# A minibinder along the strand edge of an OmpA/MotB family protein

The starting design was a 63-residue minibinder lying against an OmpA/MotB family protein from Sphingomonadales, possibly a single domain of it. All structures and binding outcomes here were computed, and none was measured in an assay.

Target sequence: MLALREGAAKIARIRQLVEQRMAADRRLQRLMRQVRMVETSDGVQIDLVDDADFSMFALGTTILTDEARALLGLIGARIAQDRGRLAVRGHTDALPYRPGARVNNWSLSAGRAEATRQALLSEGVAAARFRRIEGVAETEPLIGGDPADPRNRRISILLAD

Starting binder: RRYDFLNARVELGLDPEGPIIIEFDDDGNPVRAIFYADDRAVVVTFDEDGNPSPTVEPAADVR

Structure prediction before any mutation:
């Protein structure tokens, strides 16, 4: 592939730099399995995806796990070197946050997006980079056949051109 | 951060029933927040001191 596809080249560069930093750290290598990168018409979308063995946040909270902080440190250091604008979107699975509670999956997903923005700020990403955050709850599942699948919980970071 | 968006939701008495969007200026301050609920949206703007000013709009007129 020639460098005519700017999004694909950016994905490859991010992955290469992250892999170089991780060469001697097996824990960080495993964490990259949670990262999906996709070229979109608006830029590169970086998804940080939960699964059965990994969670970005403590259950039902906006508190980042230690592994999530490490992953955001790794990704954030590379994002900080870019100039493009950023948007952060939070997604939940379809399980209720807490029956009868005043906080719901809309608020939870928005709060998680904001917690992610704050973590990226602490990693040196300039505040001016963040255009918006969004909370969309369970309305945009990654795994369409199982609304409760933990992989539906994710943070999407759009790195715009 | 100067403003906790989850806390601001509680302080404004909003029960979100749809997507939440927060937009920022170049200094990283929130300038607009949108709380969708069915056919309506509560649009909150923030002045230079960070004071919120909510209005209710038809959802079709917002974004």
């Amino acid at each position: 592939m020639l460098a005519l596809r700017e999004g694909a080249a950016k994905i490859a560069r991010i992955r290469q730099l992250v892999e170089q930093r991780m060469a001697a750290d097996r824990r960080l290598q495993r964490l990259m399995r949670q990262v999906r990168m996709v070229e979109t018409s608006d830029g590169v979308q970086i998804d940080l995806v939960d699964d059965a063995d990994f969670s970005m946040f403590a259950l039902g909270t906006t508190i980042l796990t230690d592994e999530a902080r490490a992953l955001l440190g790794l990704i954030g250091a590379r994002i900080a070197q870019d100039r493009g604008r950023l948007a952060v979107r939070g997604h939940t699975d379809a399980l209720p946050y807490r029956p009868g509670a005043r906080v719901n999956n809309w608020s939870l997903s928005a709060g998680r997006a904001e917690a992610t923005r704050q973590a990226l700020l602490s990693e040196g990403v300039a505040a001016a980079r963040f255009r918006r955050i969004e909370g969309v709850a369970e309305t945009e599942p990654l795994i369409g056949g199982d609304p409760a699948d933990p992989r539906n919980r994710r943070i999407s970071i759009l790195l715009a051109d | 951060r100067r403003y906790d968006f989850l806390n601001a939701r509680v302080e404004l008495g909003l029960d979100p029933e749809g997507p939440i969007i927060i937009e920022f200026d170049d200094d990283g301050n929130p300038v607009r927040a949108i709380f969708y609920a069915d056919d309506r949206a509560v649009v909150v703007t923030f002045d230079e001191d960070g004071n919120p000013s909510p209005t209710v709009e038809p959802a079709a007129d917002v974004r």

The binder's first strand paired with a target strand through backbone hydrogen bonds: I20 with target G135, I22 with I133, and F24 with R131. Its side chains added packing, I20 against target W106 and A110, I21 against R132 and E134, I22 against I133, and F24 against R117, R132 and I133.

In the binder's first helix, F5 lay against target E114 and R9 hydrogen-bonded to S107. In the following loop, the backbone of P16 bonded to target N104 and P19 rested on W106. Beyond the strand, D26 formed a salt bridge with target R85.

At each step, a script made a pair of swaps in the incumbent, the best design up to then. Swaps always refer to the binder, and residues numbered 85 or higher always belong to the target.

## The first helix and the flanking loops

Step 1 was R9P/E17Q. R9 had bonded to target S107, while E17 only grazed W106. The pair was predicted to be tolerated, but without a gain it was not kept. P9 merely brushed S107 and Q17 brushed N104 and W106, while binder L6 settled against target T62 and V103, and V10 against R102. The new packing may have offset the lost bond.

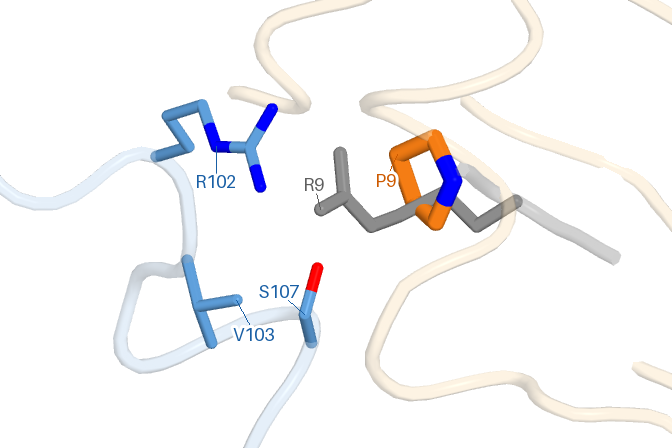
R9P near target R102, V103 and S107, with the old side chain in gray, the new one in orange and the target's residues in blue. Dashes in these pictures mark polar contacts in a single prediction; the discussion ignores those that don't recur across predictions.

Step 2 tried V10A/G28E. V10 had no regular target contact, and loop residue G28 lightly touched R117 and A127. Computed binding went down sharply. A10 stayed clear of the target, and E28 pressed against L121 and A127. A carboxylate would suit those nonpolar neighbours poorly, and the loop may need glycine's flexibility, though V10A could have contributed.

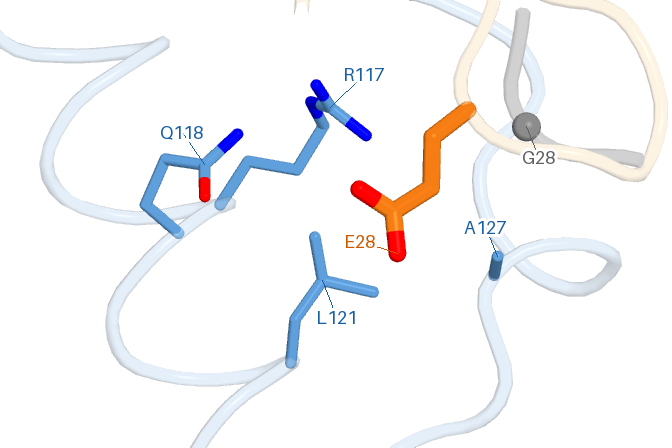
G28E with target R117, Q118, L121 and A127.

In step 3, R1I/E17K replaced a terminal arginine that had no lasting contact and the glutamate grazing W106. The modelled interface was about as good as before, so the starting design stayed. The backbone of I1 bonded to target R117 and Q118, F24 gained packing on R131, and K17 still only grazed W106. Charge at position 17 seemed to matter little.

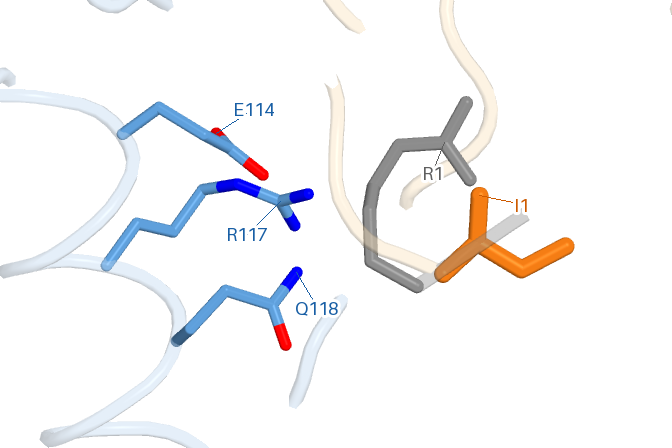
R1I beside target E114, R117 and Q118.

Step 4, R9Y/G28V, changed the arginine bonded to S107 and the glycine near R117 and A127. It was predicted to be severely damaging. Y9 nevertheless bonded to S107 and the backbone of R102, and V28 packed against A127 and A128. With both a charged and a nonpolar replacement for G28 in poor designs, a need for glycine became plausible, although neither was tested alone.

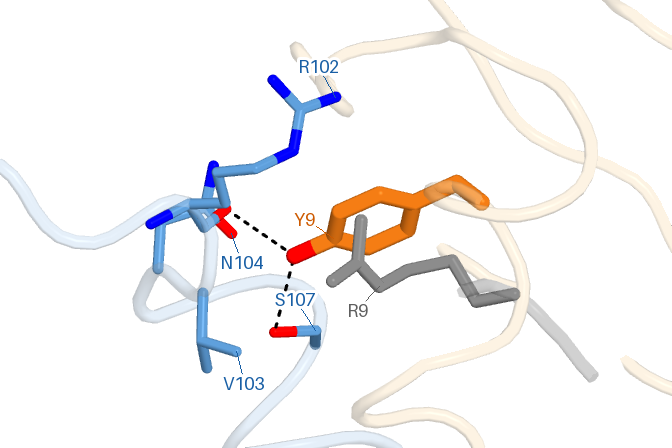
R9Y among target R102, V103, N104 and S107.

## The paired strand and its surroundings

Step 5 made I21V/I22V. I21 had lain across target R132 and E134, while I22 both packed against I133 and paired with its backbone. The modelled interface improved, and this design became the incumbent. The valines kept the same contacts, so these do not explain the gain. Valine retains the beta branching that favors strands, and its smaller size may have let the strands fit together more comfortably. Neither swap can be credited separately.

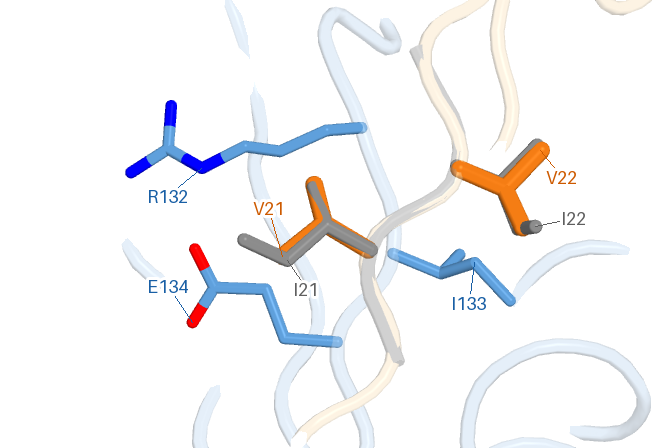
I21V and I22V opposite target R132, I133 and E134.

Step 6 introduced N7L/P16A. Helix residue N7 had no regular contact, whereas P16 bonded to N104 through its backbone and, in this incumbent, rested on W106. Computed binding held level, and the pair was set aside. L7 stayed off the target, and A16 kept the W106 packing without the N104 bond, suggesting that this bond was dispensable here.

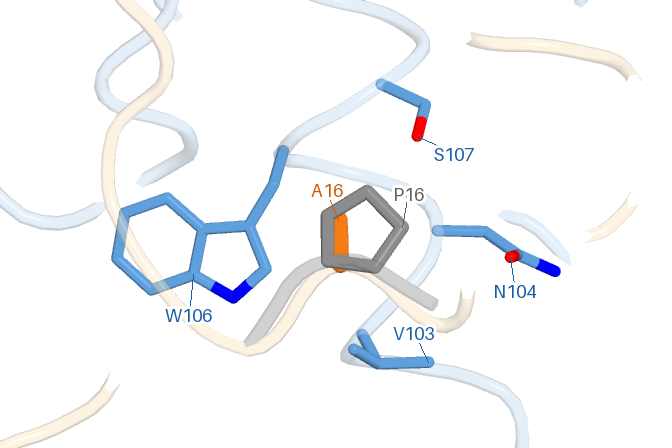
P16A near target V103, N104, W106 and S107.

Step 7 was R2S/D27E, at an arginine lying against target Q118 and an aspartate just reaching A127. The swaps were predicted to be harmful. S2 still met Q118, E27 skimmed A127 and A128, and the backbones of R1 and Y3 gained hydrogen bonds to the target. However, P16 left W106, and D26 lost its backbone bond and packing with A128. Those losses may have outweighed the gains.

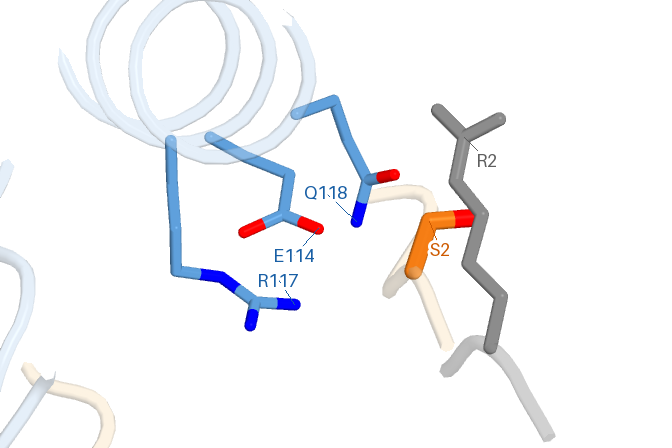
R2S with target E114, R117 and Q118.

Step 8 combined D15T/F24Y. D15 had no steady partner, while F24 sat against R117, R132 and I133 and paired with R131. The modelled interface deteriorated greatly. Y24 kept those contacts and added hydrogen bonds to E114 and R117, and T15 brushed N104, but the P16–W106 and D26–A128 contacts disappeared. The site may prefer a wholly nonpolar ring, since a hydroxyl takes up room and must shed water. D15T may also have mattered.

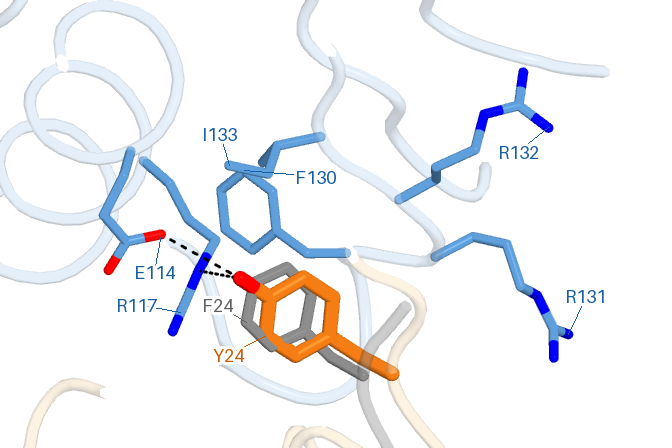
F24Y among target E114, R117 and F130 to I133.

## Positions off the contact surface and along its rim

In step 9, N7L/L14K altered a helix residue and a loop residue, neither in regular contact with the target. The pair was predicted to be advantageous, and it joined the valines in a new incumbent. L7 and K14 made no steady contact either. F24 gained packing on F130 and R131, while F5 left E114, P16 left W106, D26 lost its backbone bond to A128, and R1 approached the like-charged R117.

The effect was probably indirect: leucine favors helices, and lysine suits a loop exposed to water. N7L had brought no gain alongside P16A, which hints at a role for L14K without isolating it.

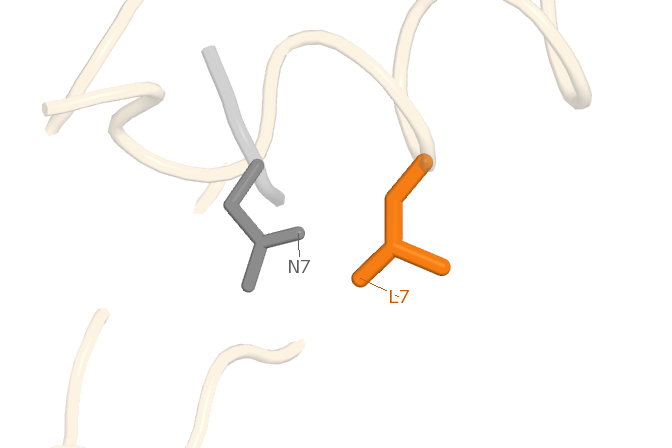
N7L, with the old binder laid onto the new pose and no target residue near enough to draw.

Step 10 applied P16A/V31A. P16 had its backbone bond to N104, and V31, in the binder's second strand, made no lasting target contact. Computed binding fell. A16 kept the bond and packed on W106, and G13 gained a backbone bond to S107, so the contacts offer no explanation. Because P16A had been tolerated earlier, V31A may have weakened the binder's own packing, or the proline may have mattered more in this incumbent.

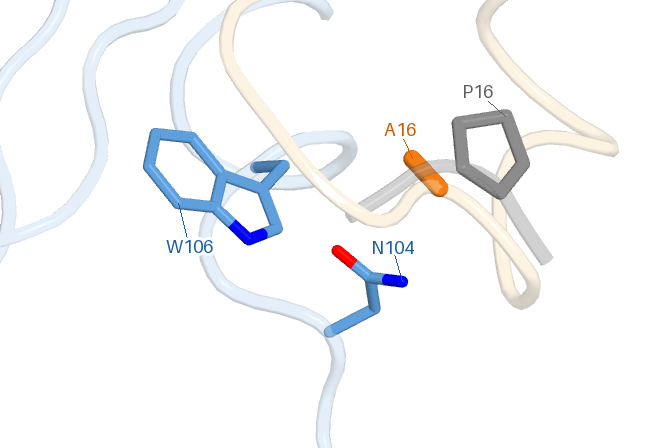
P16A beside target N104 and W106.

Step 11 was L6V/E23D. L6 had no consistent contact, and strand residue E23 lightly touched R131 and R132. The change was predicted to be harmless, though no better than the incumbent. V6 stayed off the target, and D23 formed a salt bridge with R132. Binder R32 also came near that arginine, and the repulsion may have cancelled the benefit.

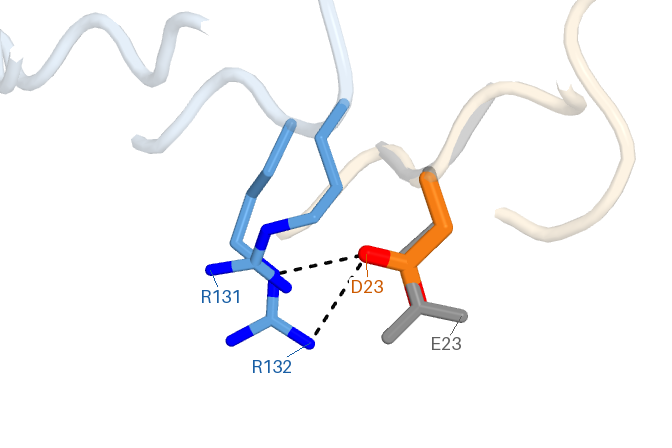
E23D facing target R131 and R132.

## The helix and the loop beside target W106

Step 12, G13L/E17P, replaced a glycine with no steady contact and the glutamate at the edge of W106. The modelled interface deteriorated. P17 still grazed W106, L13 made a backbone bond to S107, Y3 met G111, and D15 and P16 gained contacts with N104. However, F24 lost its packing on F130 and R131. Removing a glycine and adding a proline both restrict a backbone, and may have strained the loop.

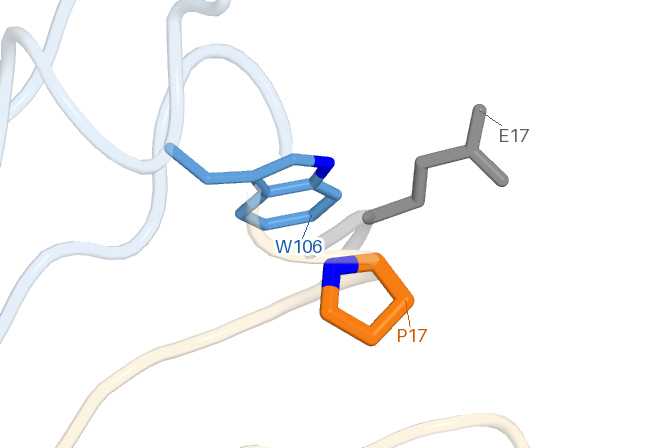
E17P next to target W106.

Step 13 tried R9L/V10I at helix positions that had no regular target contact in this incumbent. It was predicted to be damaging. Neither new side chain found a partner, and V21 lost its packing on R132. The cause is unclear, though the more hydrophobic pair may have changed how the helix sat on the rest of the binder.

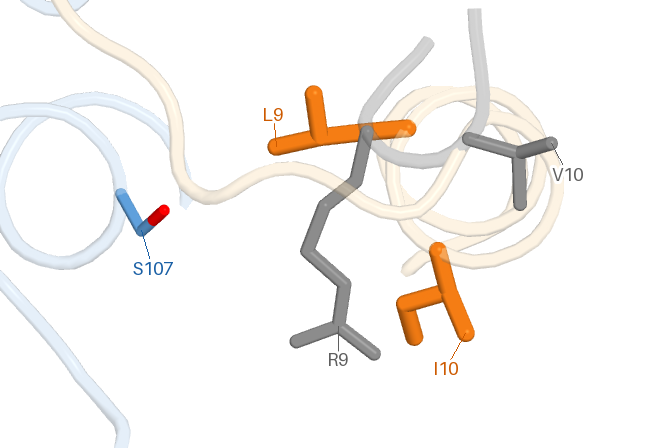
R9L and V10I near target S107, with the old binder laid onto the new pose.

Step 14 moved the loop's proline along with P16A/E17P. P16 had bonded to N104, and E17 had skimmed W106. Computed binding went down. The new residues kept those contacts, but the binder shifted, with D26 regaining A128 as F24 lost F130 and its packing on R131. Both designs carrying P17 lost that F24 packing, suggesting that position 17 accepts glutamine or lysine more readily than a rigid ring.

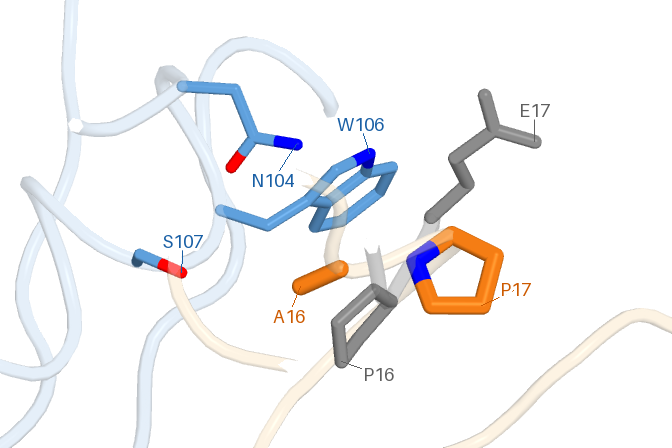
P16A and E17P with target N104, W106 and S107.

## The strand and the loops at its ends

Step 15 made G18L/D26W, on either side of the paired strand. G18 had just reached W106, and D26 now only brushed R85 and A128. The pair was predicted to be extremely harmful. No reliable bound arrangement emerged, so no new contacts can be described. Leucine may have disrupted a turn that needed glycine, or tryptophan may have been too bulky.

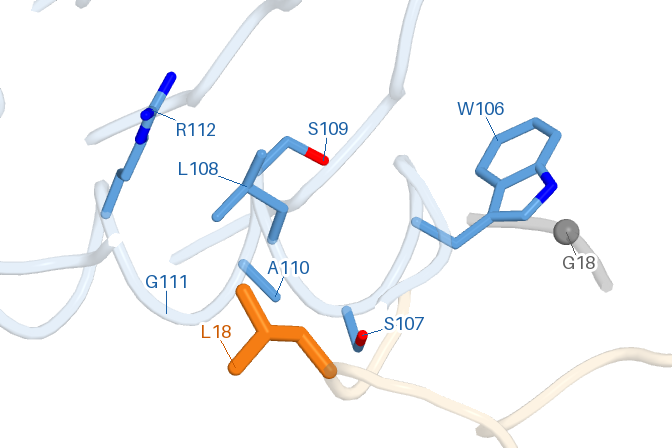
G18L, with the variant laid onto the earlier design's pose beside target W106 to R112.

Step 16, E23D/D26F, changed the glutamate near R131 and R132 and the aspartate near R85 and A128. The modelled interface got worse. D23 again bridged to R132, F26 lay against R85, and F5 picked up A110. Since E23D had been tolerated in step 11, D26F is the likelier cause. A small acid may suit this loop beside an arginine better than an aromatic ring does.

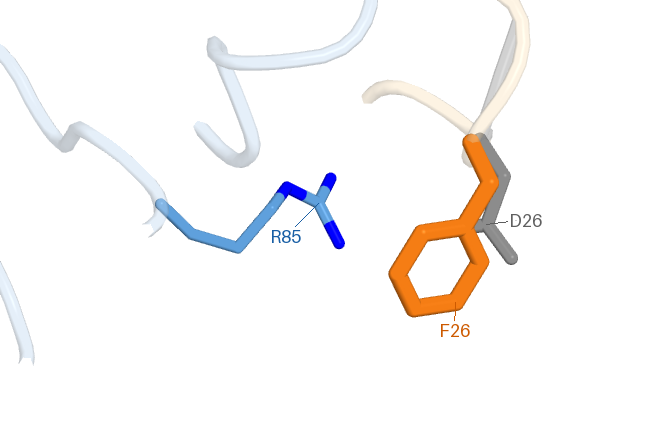
D26F against target R85.

Step 17 was F5Y/P19L. By then F5 only skimmed S107, whereas P19 rested on W106. Computed binding dropped steeply. Y5 had no regular contact, and L19 merely brushed W106, S107 and A110. Proline probably both shaped the entry to the strand and fitted the tryptophan ring, though the added hydroxyl at position 5 could also have disturbed the binder.

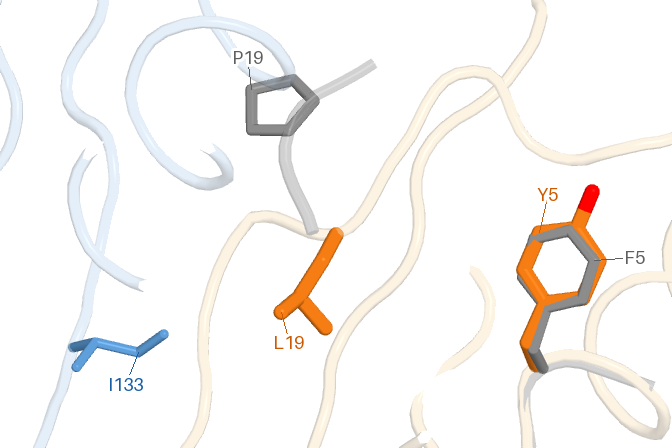
F5Y and P19L with target I133, the old binder being laid onto the new pose.

Step 18 paired G18T/E23D, at the glycine bordering W106 and the glutamate bordering R131 and R132. It was predicted to be highly damaging. D23 formed its usual salt bridge, again with binder R32 close to R132, but the binder moved. T18 brushed S107, P16 lost N104, and P19 lost W106, while the binder's terminal R63 settled on W106 and V136. With E23D tolerated before, this result and step 15 point to a turn that depends on G18.

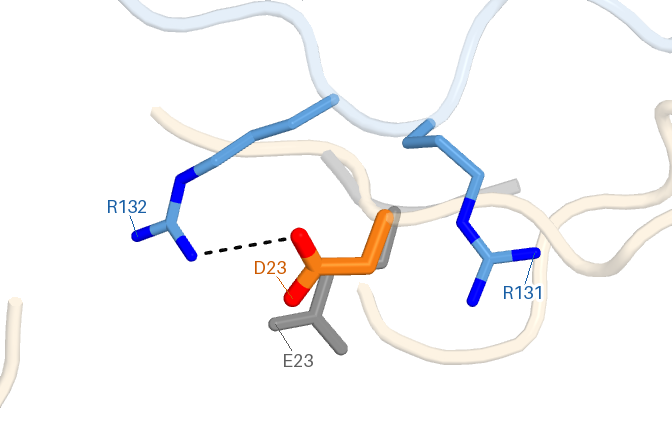
E23D opposite target R131 and R132.

In step 19, V22L/F24Q changed the valine paired with and packed on I133, and the phenylalanine nestled against R117 and F130 to I133. The modelled interface deteriorated markedly. Both backbone pairings survived, Q24 bonded to the backbones of A127 and F130, and E23 bridged to R132. But L22 no longer packed on I133, and Q24 packed only on F130. The polar contacts apparently could not replace the lost nonpolar fit.

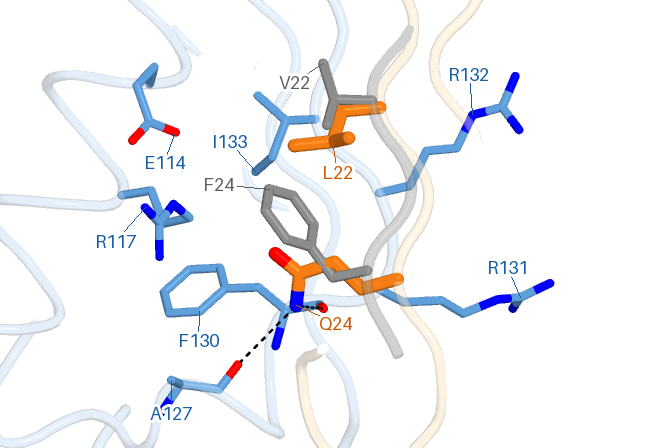
V22L and F24Q among target E114, R117, A127 and F130 to I133.

## The resulting complex

The best design was the incumbent from step 9, carrying N7L/L14K/I21V/I22V. It was predicted to bind better than the starting design, and its interface was modelled with confidence.

Final binder: RRYDFLLARVELGKDPEGPIVVEFDDDGNPVRAIFYADDRAVVVTFDEDGNPSPTVEPAADVR

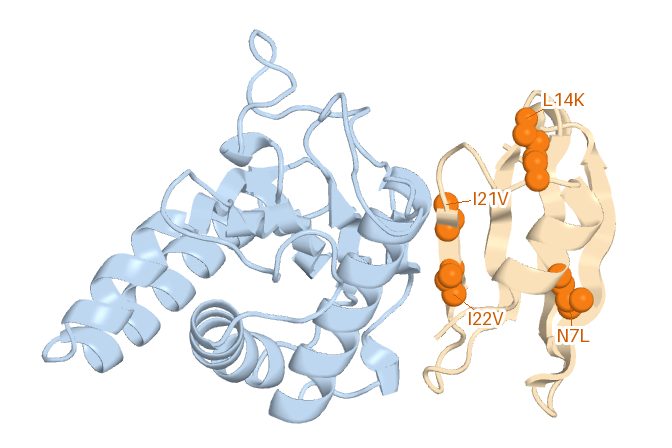
The whole final complex, with the target in pale blue, the binder in pale orange and the side chains that differ from the start as orange spheres.

## What this target wants from a binder

The predictions favor a strand whose positions 20, 22 and 24 pair with the backbones of target G135, I133 and R131. Its preferred side chains were nonpolar: isoleucine at 20 against W106 and A110, compact valines at 21 and 22 against R132 to E134, and phenylalanine at 24 against R117 and F130 to I133. Around this core, P19 rested on W106, the backbone of P16 bonded to N104, and Y3 bonded to E114 and R117, with R1 also lying on E114. Away from the target, the predictions favored L7 and K14 together.

They also favor keeping G18, P19 and G28, and avoiding polar replacements for F24, aromatic rings at 26 and proline at 17, although these lessons all come from paired swaps. Extra hydrogen bonds and salt bridges were no guarantee of better computed binding, and both gains came from swaps whose own side chains added no new target contact.